The starting design is a 94-residue helical minibinder, and its target is a bacterial Nudix hydrolase domain-containing protein, possibly just one domain of it.

Target sequence: MAEQADGRRFGAYGMVLAPEGIVFIEKPGKGRGLEFPGGHGEPEDDSLEECFERELNEETGVHVAPENMRLIDKPRVLPTHTSGIFLAQIARLPKTLKKQNEDEAGRVTEIVHVLTLKKVRSMRSRIFPPHLRYLDMALKMLDLSKFEKN

Starting binder: GEALMRAVLDEFARANPDLSGEELLIEAWAYWKRWLKENGRSLSPNRGLQTYAVVQFVARRIRENNPDREEADELVDALEMLDEDDLDDLFDED

Computed backbone of the complex, before any changes:
């Protein structure tokens, strides 16, 4: 795994919200339910934003530039690791949206799910609890944003 | 399953009272993996769920032992971002 200049490893995940719904990843090999797209930093990543940009594109085919992301809450810092979870609102999902990814042996490693808000409500128990908590925080943040603009 | 993990890790933590936070998580994860191997069990197919369960064990102890609720919650949130690959890499580099 790559390290930041201070010797900490890093990772980034994010909630991608489009009119079609919210993008989730299922990783059959992990067995912990639906997660936000994301993953571990690599040497070419200069920031948490670039890490999420790269991971999001690799896993889903969705591209979001770093300037169009915002942290849902402040980064989490440990002696050995820094991580963050972003919110990215986009106008629509691309036609090139991936359905799944496979390893070199042809085994499915990631499955892309797009859930409407209605579907999310009925499927809360299938969402990885830390990411579900951040989902709830992000929805609250969006409500405040609408209030501040009006 | 989770009751067994809790019993095993409670005994581990009791034997290692100086471990806390991230250190406890790293060592508890390593201990749990070793316990599974010694008892003929495996992490598959629910590796990520087992990792999260160990995190939740450590989270409970952090909340019980830290009177500052906000500090405890932030530490728990940070630990919940780690997965088995993170923990395995940190352990292997000791």
């Amino acid at each position: 795994m790559a390290e930041q200049a201070d010797g900490r490893r890093f990772g980034a995940y994010g909630m991608v919200l489009a009119p079609e719904g919210i993008v989730f990843i299922e990783k059959p090999g992990k067995g912990r339910g639906l997660e936000f797209p994301g993953g571990h930093g690599e040497p070419e990543d200069d920031s948490l934003e670039e890490c999420f940009e790269r991971e999001l594109n690799e896993e889903t085919g969705v591209h979001v530039a770093p300037e169009n992301m915002r942290l849902i809450d402040k980064p989490r810092v440990l002696p050995t690791h820094t991580s963050g979870i972003f919110l990215a609102q986009i106008a629509r999902l691309p036609k090139t949206l991936k359905k799944q990814n496979e390893d070199e042996a042809g085994r499915v490693t990631e499955i892309v799910h797009v859930l409407t808000l209605k579907k999310v409500r009925s499927m809360r128990s299938r969402i990885f609890p830390p990411h579900l908590r951040y989902l709830d925080m992000a929805l609250k943040m969006l409500d405040l944003s609408k209030f501040e603009k009006n | 399953g989770e009751a067994l993990m809790r019993a095993v890790l409670d005994e581990f933590a009791r034997a290692n009272p100086d471990l806390s936070g991230e250190e406890l998580l790293i060592e508890a994860w390593a201990y749990w993996k070793r316990w599974l191997k010694e008892n003929g069990r495996s992490l598959s197919p629910n590796r990520g769920l087992q990792t999260y369960a160990v995190v939740q064990f450590v989270a409970r102890r952090i909340r019980e032992n830290n009177p500052d609720r906000e500090e405890a919650d932030e530490l728990v949130d940070a630990l919940e971002m780690l997965d088995e690959d993170d923990l395995d890499d940190l352990f292997d580099e000791d």

The binder's fourth helix lies against a target strand carrying Arg76 and Leu78, with binder Met81 nestled among target Arg76, Ser83, Ile85 and Tyr134. From helix 2, binder Glu22 reaches target Thr80, while helix 3 meets the target's Lys30 loop. The acidic fifth helix faces target Arg9, His40 and His81.

Every structure and outcome here is a computed prediction, and no binding was measured. Each candidate is made from the best design so far, called the parent, and its mutations are kept only if it improves on that parent.

## Candidate 1: two leucines

The p.Leu49Lys and p.Leu75Ile variant is predicted to be a weaker binder than its parent. Binder position 49 only grazes the target's Lys30 loop with either side chain, and position 75 gives up a light touch on target Leu78. Nearby, binder Gly48 loses its backbone hydrogen bond to target Lys30. A lysine may sit poorly beside this already positive loop, though the two mutations cannot be separated.

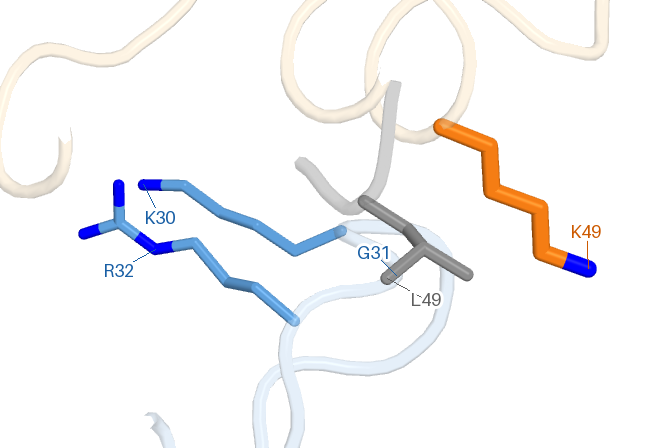
Binder p.Leu49Lys beside target Lys30, Gly31 and Arg32, with the old side chain gray, the new one orange and target residues blue. Here and below, any dashes link polar atoms that lie close in one sampled model; only those that persist from model to model count as bonds in the text.

## Candidate 2: the acidic tail

According to the model, p.Asp85Ser with p.Glu93Asp likely diminishes binding sharply. Binder Ser85 gains a hydrogen bond to target His40, but position 93 loses its salt bridge to target Arg9. Aspartate is one carbon shorter than glutamate, so it may offer a suitable charge without enough reach.

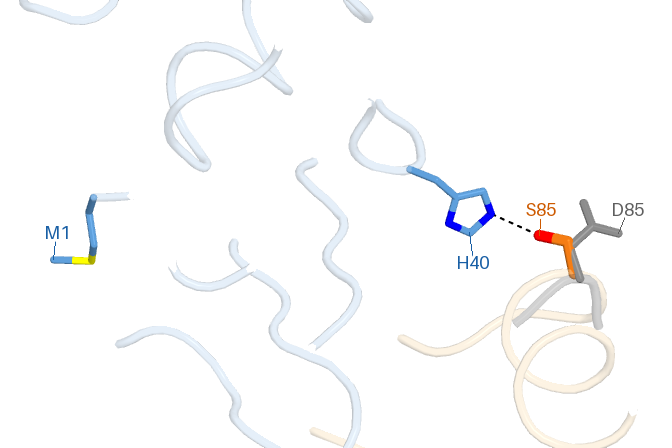
Binder p.Asp85Ser with target Met1 and His40.

## Candidate 3: two aspartates

When p.Asp77Glu and p.Asp89Leu are modeled, the complex is destabilized. Binder position 77 keeps its salt bridge to target Arg76 but loses the one to Arg133, and binder Asp86 loses its hydrogen bond to target His81. The binder's new Leu89 merely brushes target Met1 and Arg9, as the aspartate did. Removing a negative charge near that arginine may contribute.

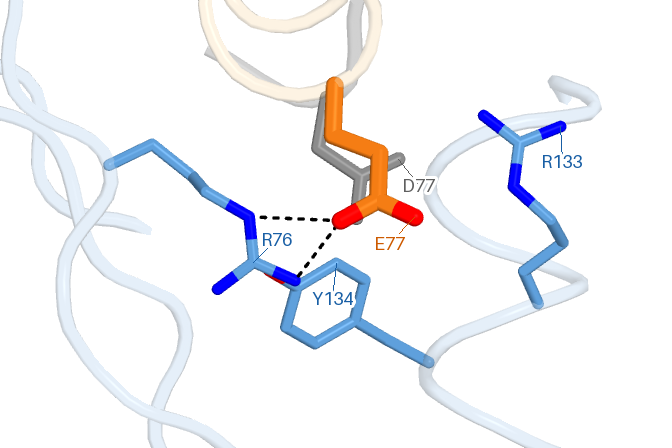
Binder p.Asp77Glu with target Arg76, Arg133 and Tyr134.

## Candidate 4: helices 2 and 4

Together, p.Glu22Met and p.Met81Ala are expected to weaken binding greatly. The binder can no longer be placed reliably, so only the old contacts offer clues. Methionine is a poor substitute for binder Glu22 in a hydrogen bond to target Thr80, and alanine would leave much of binder Met81's pocket empty. Either change could be responsible.

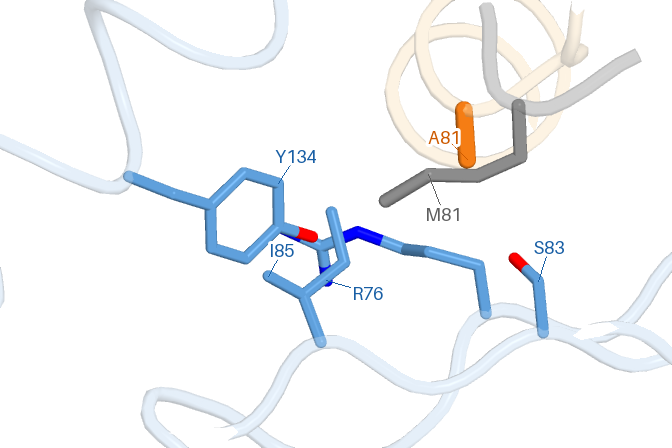
Binder p.Met81Ala with target Arg76, Ser83, Ile85 and Tyr134.

## Candidate 5: positions 73 and 89

The variant carrying p.Asp73Gln and p.Asp89Glu is predicted to be the stronger binder, and it becomes the parent. Binder position 73 has no consistent target contact before or after. At position 89 in helix 5, a glancing touch becomes a salt bridge to target Arg9. Glutamate's extra reach is a plausible explanation, although a contribution from Gln73 remains possible. Binder Asp77 loses its bridge to target Arg133 here, which suggests that this pairing is dispensable.

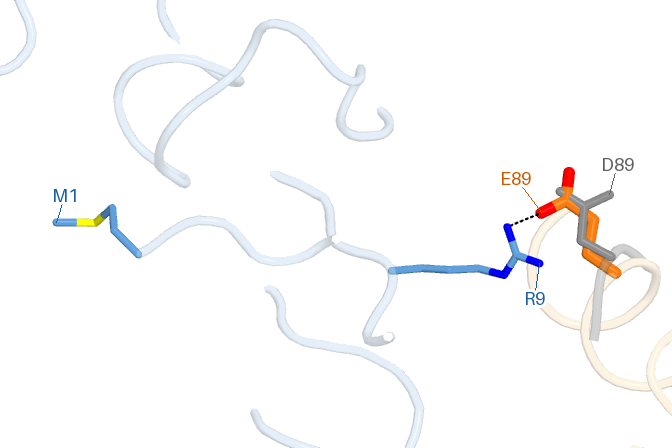
Binder p.Asp89Glu with target Met1 and Arg9.

## Candidate 6: two glutamates

The model indicates that p.Glu22Thr with p.Glu84Gln likely reduces binding by a wide margin. Binder Thr22 still rests against target Leu78 but lacks the hydrogen bond to Thr80, perhaps because it is too short. Binder position 84 loses its charge and its faint contact with target Lys30. The whole binder shifts, breaking the backbone bond from its Gly48 to that lysine.

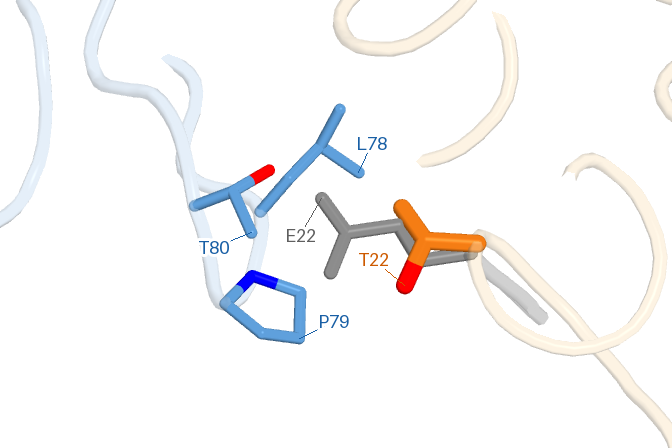
Binder p.Glu22Thr with target Leu78, Pro79 and Thr80.

## Candidate 7: positions 22 and 84

Modeling p.Glu22Ile with p.Glu84Asn gives a strongly destabilized complex. Binder Ile22 only skims target Leu78, Pro79 and Thr80, and its side chain cannot form a hydrogen bond. Binder Asn84 stays in marginal contact with target Lys30. The binder moves again, which fits an anchoring role for Glu22, although this candidate and the previous one both also remove the charge at 84.

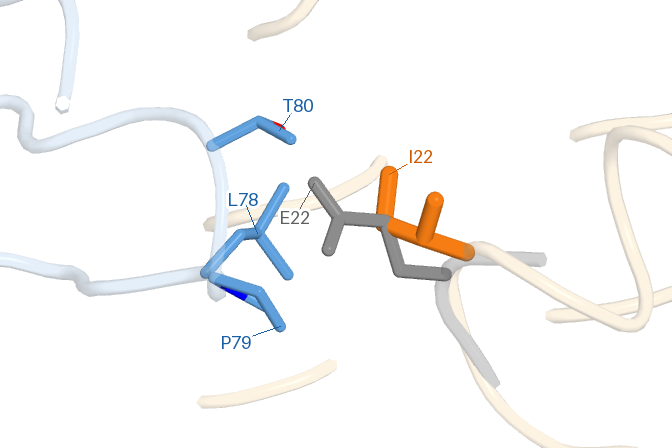
Binder p.Glu22Ile with target Leu78, Pro79 and Thr80.

## Candidate 8: a loop and helix 5

The pair p.Asp83Gly and p.Glu89Asp is expected to weaken binding severely. In the loop before helix 5, binder Asp83 forms a salt bridge with target Lys30 and a hydrogen bond with target His40. Glycine makes neither and may loosen the loop. Binder Asp89 still lies against target Arg9 but loses the salt bridge, so both mutations give up polar contacts.

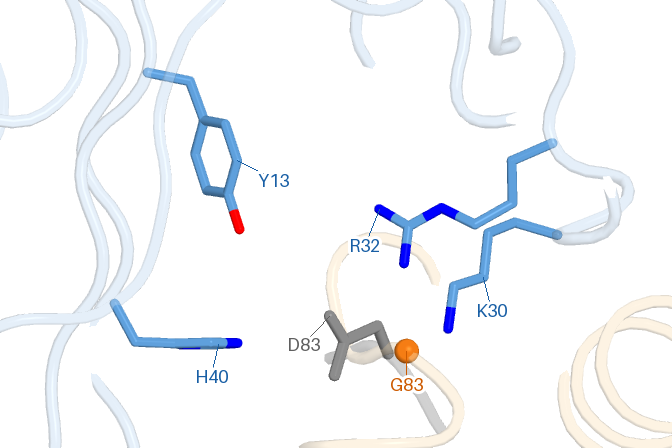
Binder p.Asp83Gly with target Tyr13, Lys30, Arg32 and His40.

## Candidate 9: two prolines

The p.Leu79Pro and p.Leu90Pro variant is predicted to bind far more weakly than the parent, and it has no dependable bound structure. In the parent, binder Leu79 leans on target Leu78 and binder Leu90 on target Thr80. Both binder positions lie in helices, where proline removes a backbone hydrogen bond donor and tends to cause a kink. The damage may therefore extend to the binder's own fold.

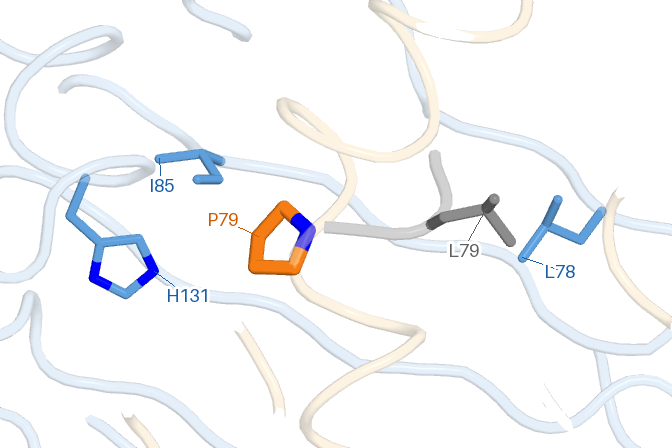
Binder p.Leu79Pro, overlaid on the parent's pose, with target Leu78, Ile85 and His131.

## Candidate 10: positions 49 and 78

Going by the model, p.Leu49Tyr with p.Ala78Arg likely diminishes binding greatly. In the current parent, binder Leu49 sits against target Arg32, and binder Ala78 against target Arg76 and Leu78. The variant's placement is uncertain, so its contacts are unknown. An arginine at 78 could crowd a close approach and repel target Arg76, while tyrosine adds bulk of its own.

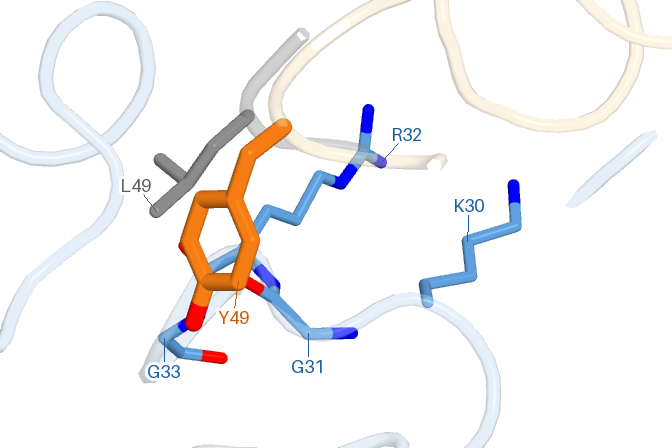
Binder p.Leu49Tyr, overlaid on the parent's pose, with target Lys30, Gly31, Arg32 and Gly33.

## Candidate 11: positions 78 and 82

When p.Ala78Ile and p.Leu82Glu are modeled, the complex is heavily destabilized, and no convincing arrangement emerges. Both original binder residues contact target Leu78, with binder Leu82 also meeting target His81. Branched isoleucine may not fit where alanine does, and glutamate would press a charge against a hydrophobic side chain.

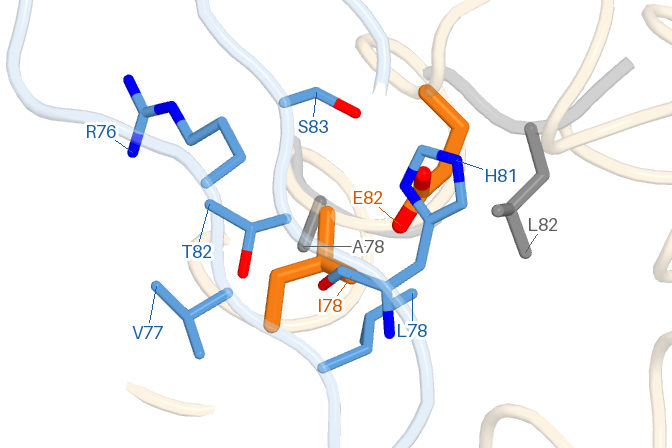
Binder p.Ala78Ile and p.Leu82Glu, overlaid on the parent's pose, with target residues including Arg76, Leu78 and His81.

## Candidate 12: positions 81 and 90

Combining p.Met81Trp and p.Leu90Asn is expected to make binding much weaker. Binder Trp81 keeps methionine's contacts with target Ser83, Ile85 and Tyr134, drops Arg76, and reaches others, including Tyr13, Val77 and Pro130. In helix 5, however, binder Asn90 hardly meets target Thr80, and binder Glu93 loses its bridge to target Arg9. The large ring may strain the fit, or the missing leucine may loosen helix 5. Extra contacts at one position do not guarantee a better interface.

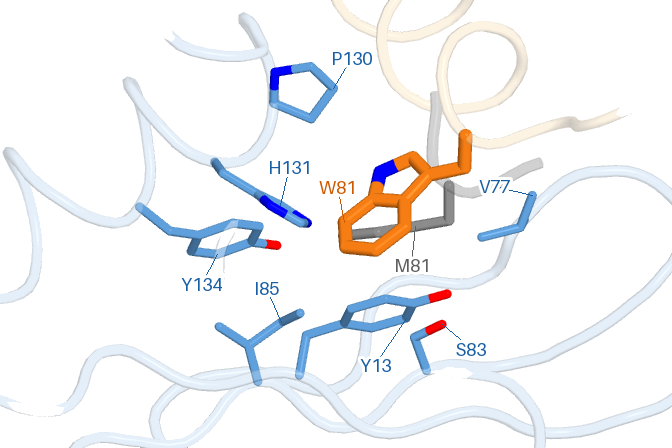
Binder p.Met81Trp with target residues including Tyr13, Val77, Ile85, Pro130 and Tyr134.

## Candidate 13: helices 2 and 3

The variant with p.Glu22Ser and p.Gly48Trp is predicted to be the weaker binder by far. Binder Ser22 loses glutamate's hold on target Leu78 and Thr80. Binder Trp48 makes no lasting target contact, whereas glycine bonds to the backbone of target Lys30, and the binder shifts. Glycine's lack of a side chain may be what lets the two backbones approach.

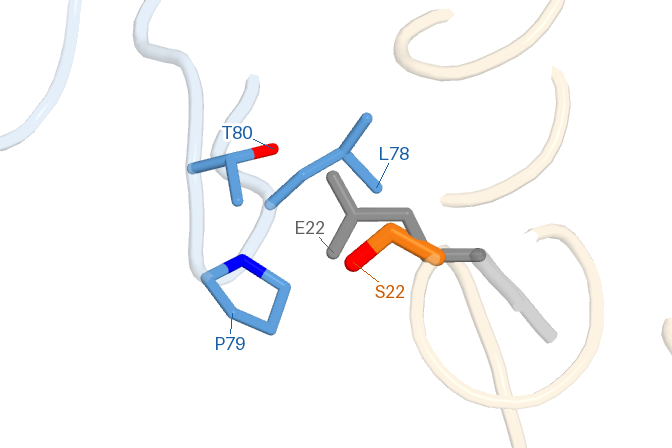
Binder p.Glu22Ser with target Leu78, Pro79 and Thr80.

## Candidate 14: positions 47 and 84

From what the model says, p.Arg47Val with p.Glu84Asp likely enhances binding, and both mutations pass into the new parent. Binder Val47 lies against target Lys30, as the arginine did, and adds a backbone hydrogen bond to it. Binder Asp84 turns a slight touch on the same lysine into a salt bridge. Binder Asp85 gains a bridge to it too, while Asp83 gives its own up.

Removing a positive neighbor and repositioning the nearby acids plausibly gives this lysine a better setting, though neither mutation can take the credit alone.

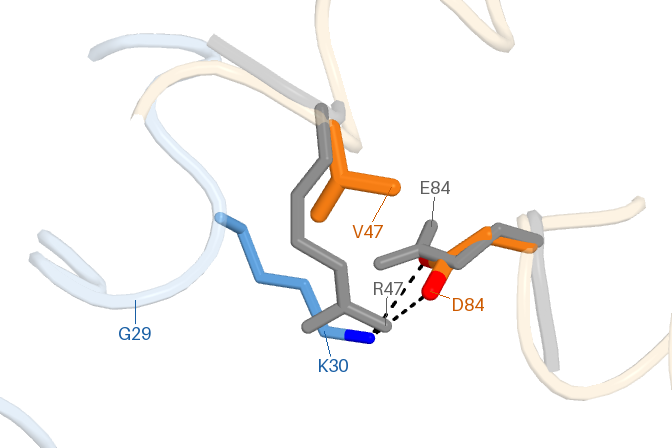
Binder p.Arg47Val and p.Glu84Asp with target Gly29 and Lys30.

## Candidate 15: positions 21 and 49

With p.Gly21Ala and p.Leu49Lys, the modeled complex is greatly destabilized. Binder position 21, in a loop, has no regular target contact either way, and Lys49 loses leucine's light contact with the target's Lys30 loop. The binder shifts, and its Val47 and Gly48 both lose their backbone bonds to that loop. As in candidate 1, repulsion from target Lys30 and Arg32 is a reasonable suspect, but replacing a loop glycine could also matter.

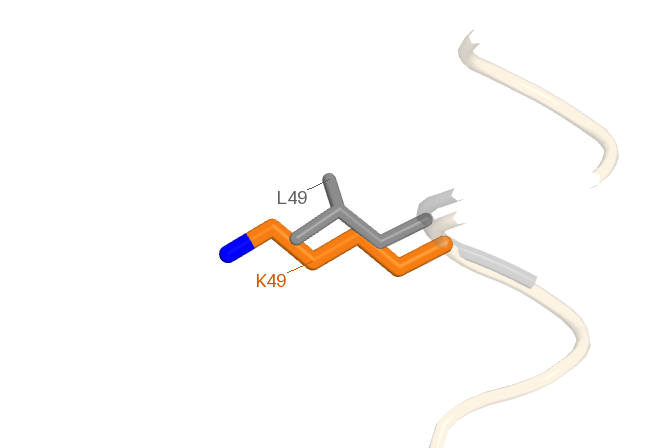
Binder p.Leu49Lys, with the parent overlaid on the new pose and no target residue near enough to draw.

## Candidate 16: positions 47 and 80

The mutations p.Val47Asn and p.Glu80Asp are expected to weaken binding a great deal. Binder Asn47 loses both the packing and the backbone bond that valine makes with target Lys30. Binder Asp80 stays against target Pro130 but no longer pairs with target Arg133, presumably for lack of length. Binder Asp77 picks up that arginine, apparently without making up for the losses.

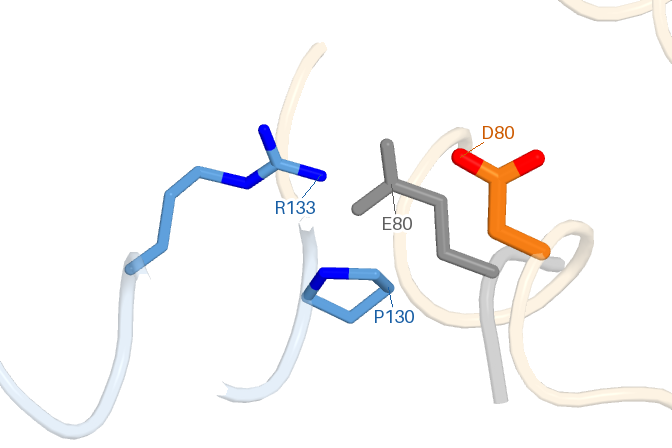
Binder p.Glu80Asp with target Pro130 and Arg133.

## Candidate 17: positions 49 and 89

The p.Leu49Ile and p.Glu89Asp variant is predicted to bind about as well as the parent, which stays in place. Binder Ile49 settles more closely against target Gly31 and Arg32, while binder Met81 loses its packing with target Tyr134. This time binder Asp89 keeps the salt bridge to target Arg9. The value of glutamate's extra length at 89 thus seems to depend on the rest of the binder.

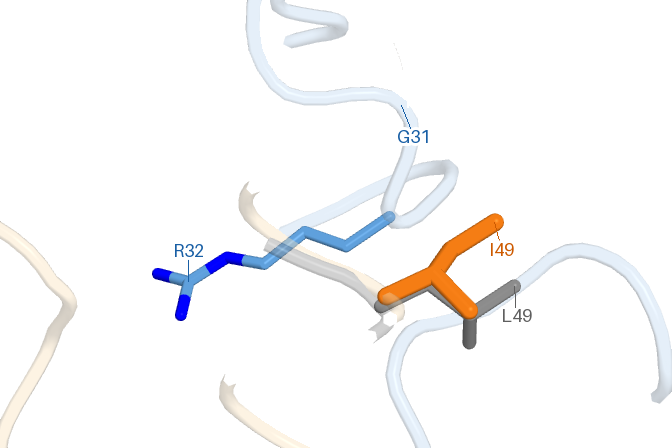
Binder p.Leu49Ile with target Gly31 and Arg32.

## Candidate 18: positions 81 and 84

The model suggests that p.Met81Thr with p.Asp84Asn likely cuts binding drastically, and it finds no trustworthy placement for the binder. Short, polar threonine probably cannot fill methionine's space among target Arg76, Ser83, Ile85 and Tyr134. Neutral asparagine also cannot keep binder Asp84's salt bridge to target Lys30.

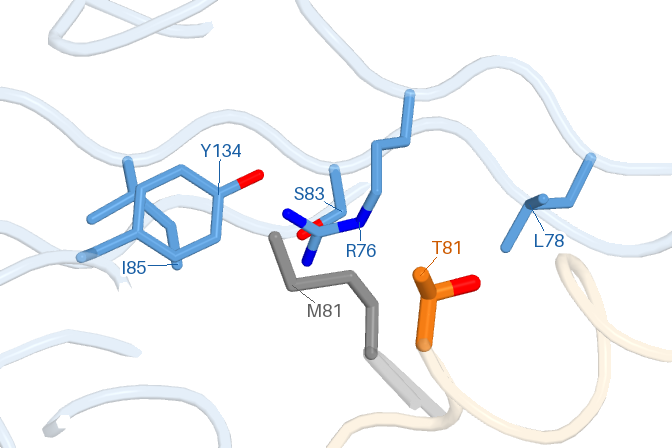
Binder p.Met81Thr with target Arg76, Leu78, Ser83, Ile85 and Tyr134.

## What the predictions favor

The best design is candidate 14, which carries p.Arg47Val, p.Asp73Gln, p.Glu84Asp and p.Asp89Glu. It is predicted to bind better than the starting design, and its interface is modeled with confidence.

Final binder: GEALMRAVLDEFARANPDLSGEELLIEAWAYWKRWLKENGRSLSPNVGLQTYAVVQFVARRIRENNPDREEAQELVDALEMLDDDDLDELFDED

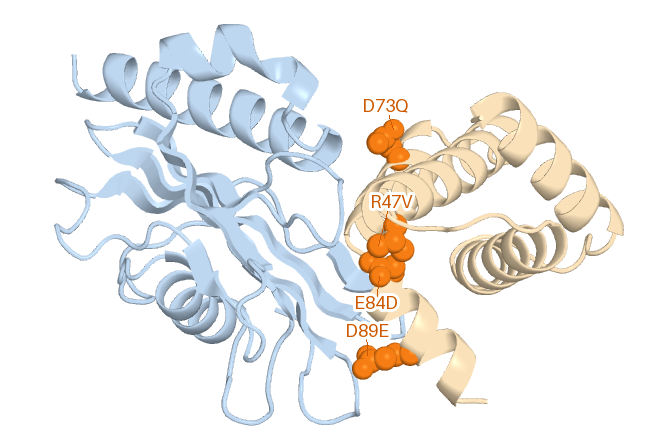
The final complex, with the target pale blue, the binder pale orange and side chains that differ from the start as orange spheres.

Because the mutations come in pairs, preferences at single positions are inferences. At the center, the predictions favor a closely fitted hydrophobic patch on the binder: a small Ala78, leucines at 79 and 82 against target Leu78, and a flexible Met81 reaching toward target Ile85. Beside it, binder Leu90 covers target Thr80 and His81, and binder Tyr52 rests on target Phe128, Pro129 and Pro130.

Around that patch, they favor acids of suitable length. Binder Glu22 hydrogen bonds to target Thr80, and binder Asp83 and Asp86 to target His40. Binder Glu74, Asp77 and Glu80 pair with target Lys74, Arg76 and Arg133, respectively, while binder Glu89 and Glu93 share target Arg9. Target Lys30 is held by backbone bonds from binder Val47 and Gly48 and by salt bridges from binder Asp84 and Asp85, with leucine or isoleucine acceptable at neighboring binder position 49.

On the binder, the predictions argue against lysine at 49, bulk at 48 or 78, a charge at 82, prolines in the contacting helices, and replacing Glu22 or Met81. Even swaps between aspartate and glutamate deserve care, since a single carbon can decide whether a salt bridge forms.